Scientist: The target is an amidohydrolase-related domain-containing protein from Streptomyces: MPNTTRVLLSGGPDWISIPAVWEVRSLEMDPKVKILCGNAYEHFEFSGSYSMHNGHRLPVYHWCRRTYVAE

The starting nanobody is: QVQLVQSGGGLVQAGGSLRLSCAASVRTFRFDLMGWYRQAPGKQRELVADIFSDGDTNYADSGKGRFTISRDNAKNTVYLQMNRLKPEDTAVYYCHAANFRYLNFMAWGQGTQVTVSS

Structure prediction before any mutation:
């Protein structure tokens, strides 16, 4: 039964960066996250920063880049 | 290639109610989290409410007590009931869905305009 860590995703080129909630296995196991959205992967990395969200202090992952699925 | 199809929205007078719906395309999995965001002109997109597959919910302060999120897991659909609407609720509302346990996948709806006149 793996424990997960709730995190915030922040940033991105096409929309305003209001953090979205996500879960990772841990900051150590998943310091980078690749998320499929449409025809692209959105890449996020743990920033080392924390932010308050709904009364909880959550780790923040910042958007790094987009890569595209399939050629 | 999951699409989120939004319905509901429109123009309503202050004090009125609207119900937003968002259905995922046919898929064999459930989303871990579904929710609603909104964006008013000149402002950043903000969380309105979200709901986990087990029914756990979170609400932003701006709509707490007036808005109710619910989901129908069998239909892969999320709803937002908005009561006692205020002009400040005027925004484009976006459906969001995420699967972060198995697929690391998310989708956004195209948005629907909600306009609350005084």
């Amino acid at each position: 039964m793996p424990n997960t860590t709730r995190v915030l995703l922040s940033g991105g080129p096409d929309w305003i960066s209001i953090p979205a909630v996500w879960e990772v296995r841990s900051l150590e196991m998943d310091p980078k996250v690749k998320i499929l959205c449409g025809n692209a992967y959105e890449h996020f990395e743990f920033s080392g920063s924390y932010s308050m969200h709904n009364g909880h202090r959550l780790p923040v992952y910042h958007w790094c880049r987009r890569t595209y699925v399939a050629e | 290639q999951v699409q989120l199809v939004q319905s509901g929205g429109g123009l309503v007078q202050a004090g009125g109610s609207l119900r937003l719906s968002c259905a995922a395309s046919v898929r064999t999995f459930r989303f871990d989290l579904m929710g609603w965001y909104r964006q008013a002109p000149g402002k950043q997109r903000e969380l309105v409410a979200d709901i986990f597959s087990d029914g756990d919910t979170n609400y932003a302060d701006s709509g707490k007590g007036r808005f109710t999120i619910s989901r129908d897991n069998a239909k892969n659909t999320v709803y937002l009931q908005m009561n006692r609407l205020k002009p400040e609720d005027t925004a484009v509302y976006y459906c969001h869905a995420a699967n972060f346990r198995y697929l690391n996948f998310m989708a956004w709806g195209q948005g629907t305009q909600v306009t609350v006149s005084s």

All structures and mutation outcomes here are computed predictions, not measurements.

With residues numbered sequentially along each chain, does the binder's M106L variant lose affinity for the target?

Colleague: Yes, predicted affinity is lost. Met106, in CDR3, lies against the target's Trp15, Trp22, Ile35 and Cys37 and shares a backbone hydrogen bond with its Leu36. The leucine variant cannot be placed reliably, perhaps because a shorter, branched side chain fits this nonpolar patch poorly.

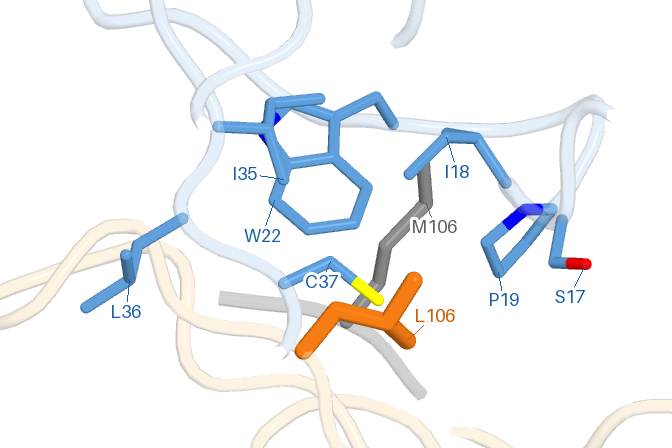
M106L near target residues including Trp22, Ile35 and Cys37, with the old side chain gray, the new one orange and the target's residues blue. Here and below, any dashes link polar atoms that lie close in one sampled model; a bond that most other predictions lack is treated as absent in the text.

Scientist: Is binding impaired by F100Y?

Colleague: Yes, it is predicted to be impaired. Phe100 in CDR3 rests on the target's Trp22 and Glu23. Tyrosine adds only a hydroxyl, yet the binder's placement becomes uncertain.

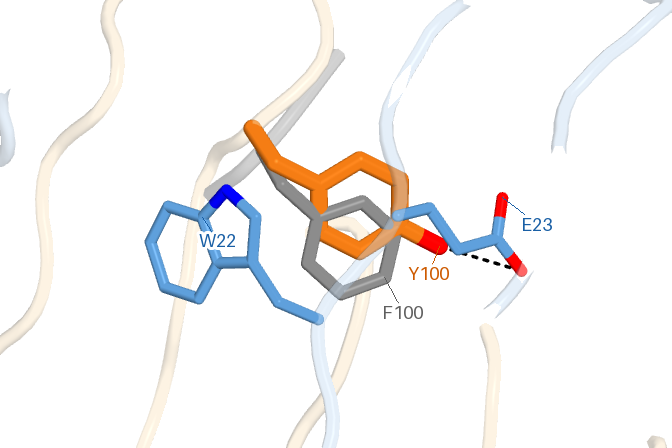
F100Y beside the target's Trp22 and Glu23.

Scientist: Relative to the parent, would L33Y with F52Y be expected to raise or lower binding?

Colleague: Lower it, most likely. Position 33 in CDR1 touches the target's Val21 either way. In CDR2, Tyr52 keeps phenylalanine's contact with the target's Arg6, adds a hydrogen bond to it and reaches Glu23. These extra contacts don't explain the loss, and neither mutation can be blamed alone.

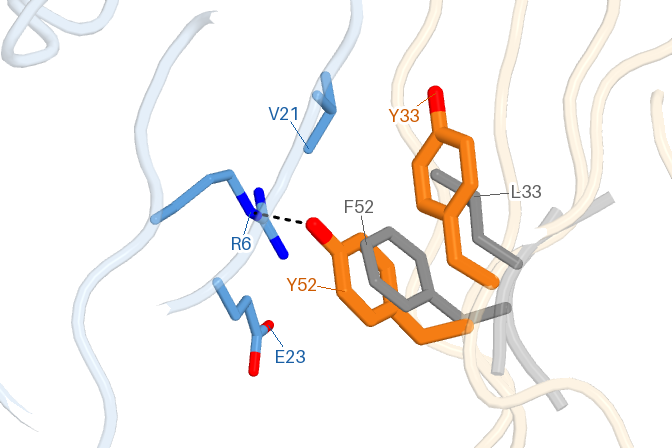
L33Y and F52Y with the target's Arg6, Val21 and Glu23.

Scientist: Predict the outcome of F52I on complex formation.

Colleague: Complex formation is predicted to be strongly disfavoured. The Phe52 ring leans on the target's Arg6, whereas isoleucine leaves no dependable model of the complex. Branching close to the backbone may be awkward here.

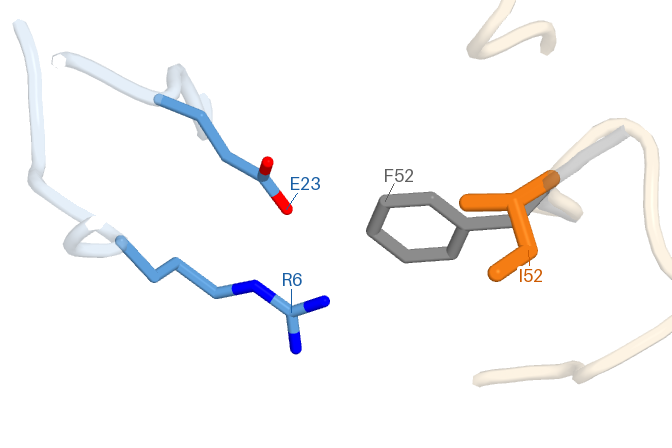
F52I, laid onto the parent's pose, with the target's Arg6 and Glu23.

Scientist: Can you tell me whether F52M with N99S damages the interface?

Colleague: No, the pair is predicted to benefit binding, and this variant becomes the parent. Met52 only grazes the target's Arg6 and Glu23, while position 99 in CDR3 brushes the target's Trp22 before and after. Such faint contacts neither explain the gain nor show which mutation supplies it.

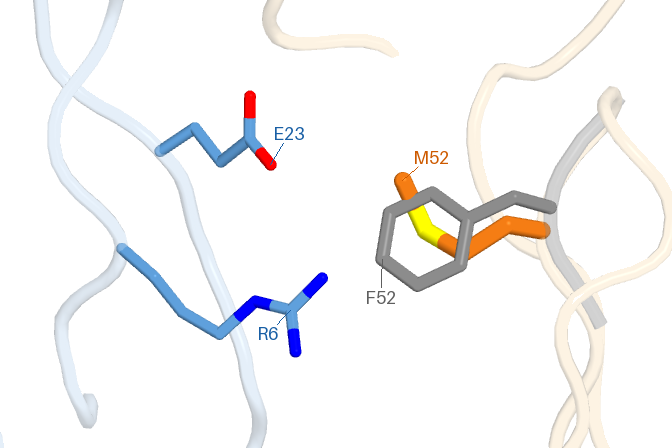
F52M beside the target's Arg6 and Glu23.

Scientist: Does the S99D variant lose affinity?

Colleague: Yes, modelled affinity is lost. Aspartate, like serine, hardly reaches the target's Trp22. Elsewhere, binder Tyr37 gains contact with target Ala20, and binder Asn104 hydrogen-bonds to the backbone of target Lys34, so the contacts leave the decline unexplained.

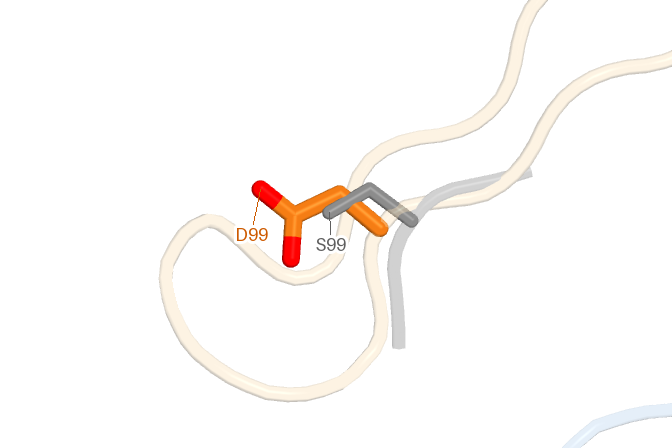
S99D, with no target residue close enough to be drawn.

Scientist: Is binding impaired by F100Y in this parent?

Colleague: Yes, the prediction is again for weaker binding. Tyrosine sits against the target's Trp22 and Glu23 just as phenylalanine does. Its hydroxyl may pay a cost for shedding water without finding a hydrogen-bond partner.

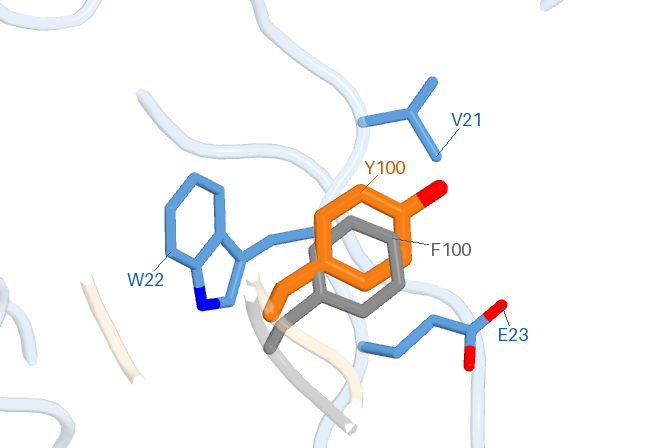
F100Y with the target's Val21, Trp22 and Glu23.

Scientist: Would N104R be expected to raise or lower binding?

Colleague: It is expected to lower it sharply. Asn104 in CDR3 hydrogen-bonds to the target's Trp22 and nestles against that residue and Ile35. Arginine keeps the backbone bond to target Leu36 but loses those contacts and brings its positive charge near target Arg25, where repulsion may add to the cost. The binder's Met106 also loses contact with Trp22.

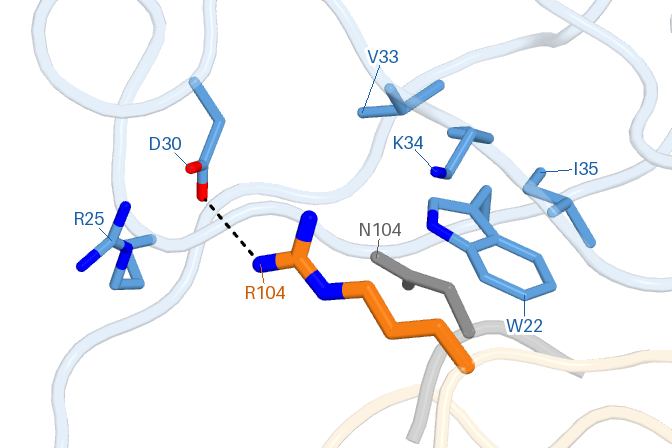
N104R among target residues including Trp22, Arg25 and Ile35.

Scientist: What do you predict for complex formation with S99G?

Colleague: It is predicted to be disfavoured. Both residues merely skim the target's Trp22, so the contacts give no reason. Glycine may loosen CDR3, making its bound shape costlier to adopt.

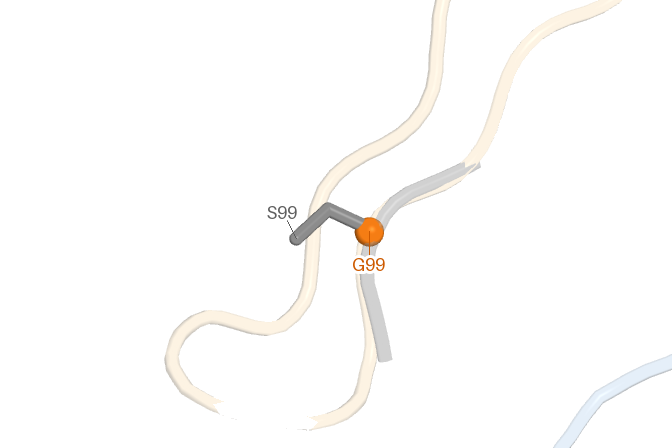
S99G, with no target residue within drawing distance.

Scientist: Could you tell me whether S99W damages the interface?

Colleague: No, it improves predicted binding and is carried forward. Serine's slight touch on the target's Trp22 gives way to no consistent target contact at all, although the binder's framework Arg45 now meets target Ser17. The benefit may be indirect, with the bulky ring influencing the loop's shape.

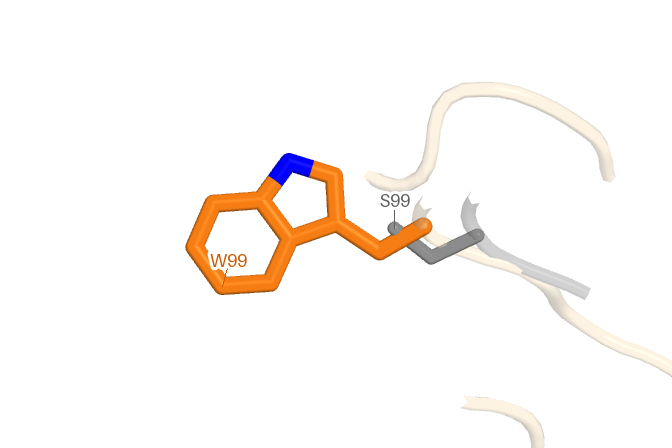
S99W, with no target residue near enough to appear.

Scientist: Does the R101Y variant lose affinity?

Colleague: No, it gains predicted affinity and becomes the parent. Arg101 in CDR3 scarcely reaches the target's Met1, whereas tyrosine settles against its Thr4 and Arg25. A neutral aromatic ring plausibly suits Arg25 better than another positive charge would. The gain comes despite binder Arg45 losing its packing against target Ser17.

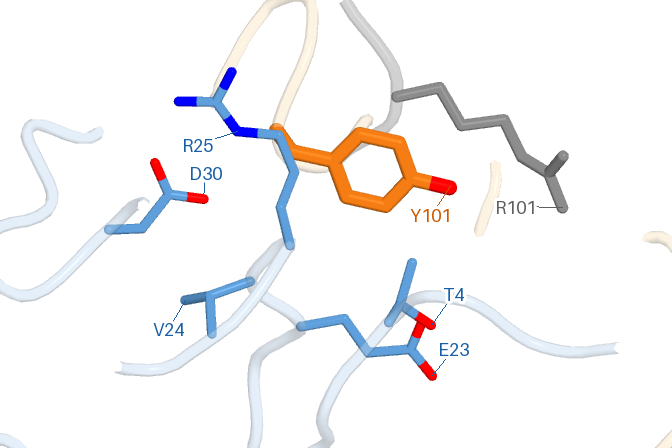
R101Y, with the old binder laid onto the new pose, near target residues including Thr4 and Arg25.

Scientist: Is binding impaired by Y59F with N104K?

Colleague: Yes, severely, according to the prediction. Position 59 in CDR2 only brushes the target's Asn54 either way. Lys104 keeps the backbone bond to target Leu36 but trades the hydrogen bond to target Trp22 for simple packing. Binder Asp50 gains a salt bridge to target Arg6, binder Tyr101 swaps contact with target Arg25 for a hydrogen bond to Glu23, and binder Arg45 loses a hydrogen bond to target Ser17. Given N104R, lysine is the likelier cause, but this variant doesn't isolate it.

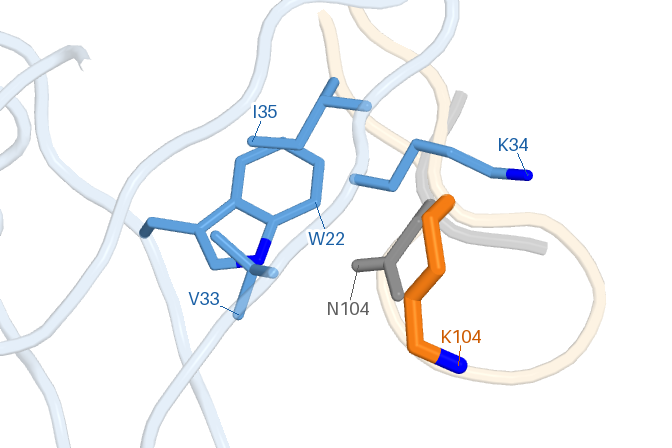
N104K with the target's Trp22, Val33, Lys34 and Ile35.

Scientist: Relative to the parent, should M106F raise or lower binding?

Colleague: It is expected to lower it greatly. In this parent, Met106 fits among the target's Pro19, Trp22, Ile35 and Cys37. Phenylalanine loses Pro19 while keeping the others and the backbone bond. The binder's framework also suffers: Tyr37 lets go of target Pro19 and Ala20, and Arg45 loses its bond to target Ser17. The rigid ring may shift the binder, and a new salt bridge from its Asp56 to target Arg6 apparently cannot compensate.

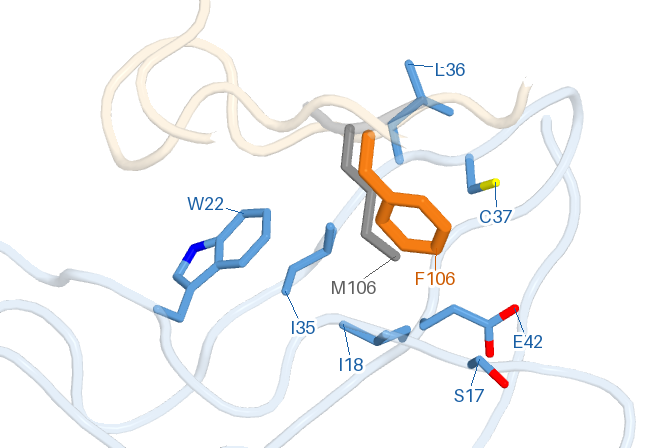
M106F among target residues including Trp22, Ile35 and Cys37.

Scientist: Predict how M106L affects complex formation in this parent.

Colleague: Complex formation is predicted to be strongly disfavoured. Leucine retains the target's Pro19, Cys37 and the Leu36 backbone bond and picks up Ile18, but gives up Trp22 and Ile35. Binder Tyr101 and Asn104 gain contacts with target Val24 and Ile35, respectively, without rescuing it. With both leucine and phenylalanine faring worse, methionine's slender, flexible shape seems to matter beyond hydrophobicity.

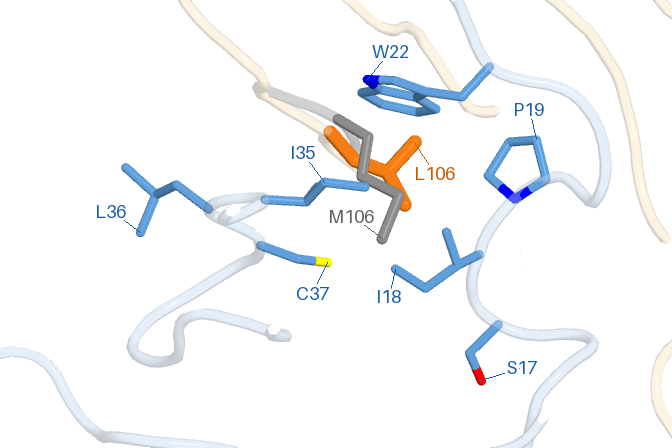
M106L among target residues including Ile18, Pro19, Trp22 and Ile35.

Scientist: Can you say whether N58R damages the interface?

Colleague: Yes, predicted binding suffers badly. Asn58 in CDR2 hydrogen-bonds to the target's Asn54, whereas arginine lies against its Val21 instead. The long, charged chain is probably a poor substitute for a short polar link.

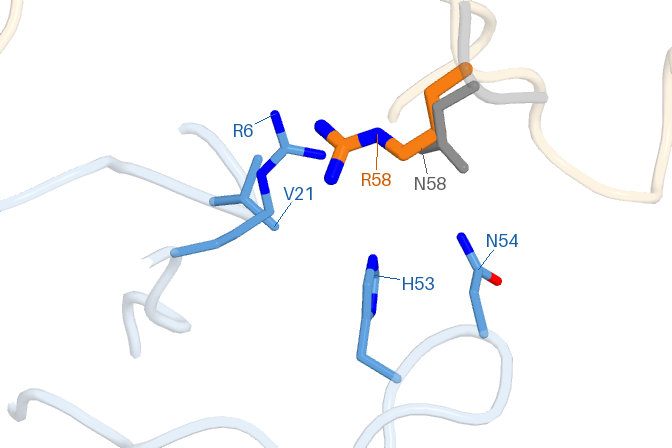
N58R with the target's Arg6, Val21, His53 and Asn54.

Scientist: Does the variant with W99G and F105L lose affinity?

Colleague: Yes, a great deal of computed affinity is lost. In this comparison, position 99 grazes the target's Trp22 with either residue, and position 105 in CDR3 stays against target Leu36. Binder Trp108 gains target Trp15, but binder Tyr37 loses target Pro19 and Ala20, and the bond from binder Arg45 to target Ser17 breaks. Removing two aromatic rings may unsettle CDR3, though their effects cannot be separated.

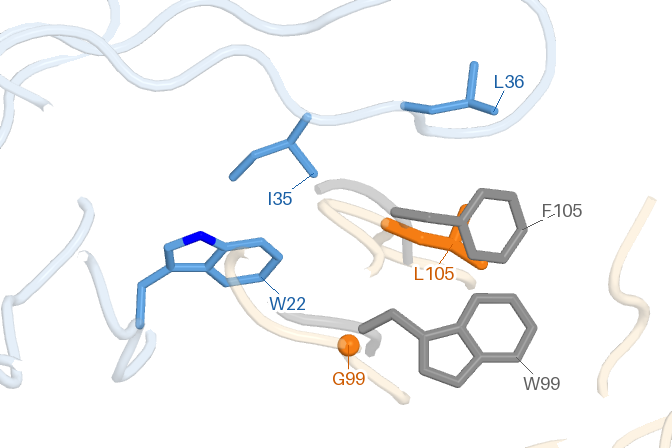
W99G and F105L with the target's Trp22, Ile35 and Leu36.

Scientist: Which design is best overall?

Colleague: The one carrying F52M, N99W (by way of serine) and R101Y. Its interface is confidently modelled, and it is predicted to bind far better than the start: QVQLVQSGGGLVQAGGSLRLSCAASVRTFRFDLMGWYRQAPGKQRELVADIMSDGDTNYADSGKGRFTISRDNAKNTVYLQMNRLKPEDTAVYYCHAAWFYYLNFMAWGQGTQVTVSS

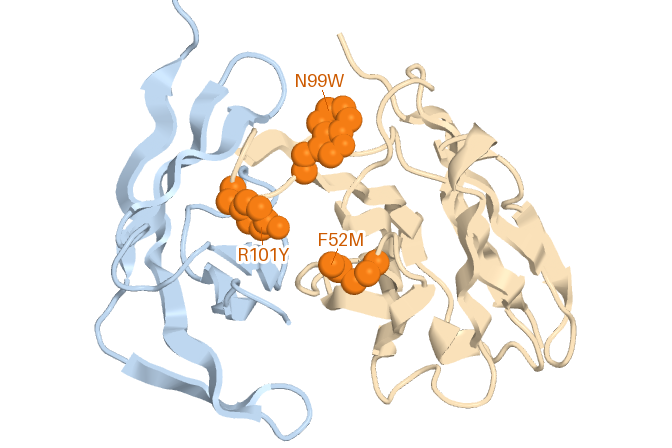
The whole final complex, with the target pale blue, the binder pale orange and the side chains that differ from the start as orange spheres.

Scientist: What does this target want from a binder?

Colleague: The predictions favour a CDR3 gathered around the target's Trp22, with binder positions 104 and 106 bonded to the backbone of target Leu36. They prefer flexible methionine at 106, compact, hydrogen-bonding asparagine at 104, phenylalanine at 100 and tyrosine at 101, facing target Arg25. Binder Phe105 covers Leu36, Asn58 bonds to target Asn54, and framework Tyr37, Arg45 and Trp108 engage the target loop from Ser17 to Ala20. Tryptophan at 99 seems to help indirectly, while methionine at 52 is supported only as part of a pair.

They disfavour leucine or phenylalanine at 106, tyrosine at 100, isoleucine at 52, glycine or aspartate at 99, and arginine at 58 or 104, probably along with lysine at 104. They also warn against trusting a new contact alone, since several variants gain one and still lose predicted affinity.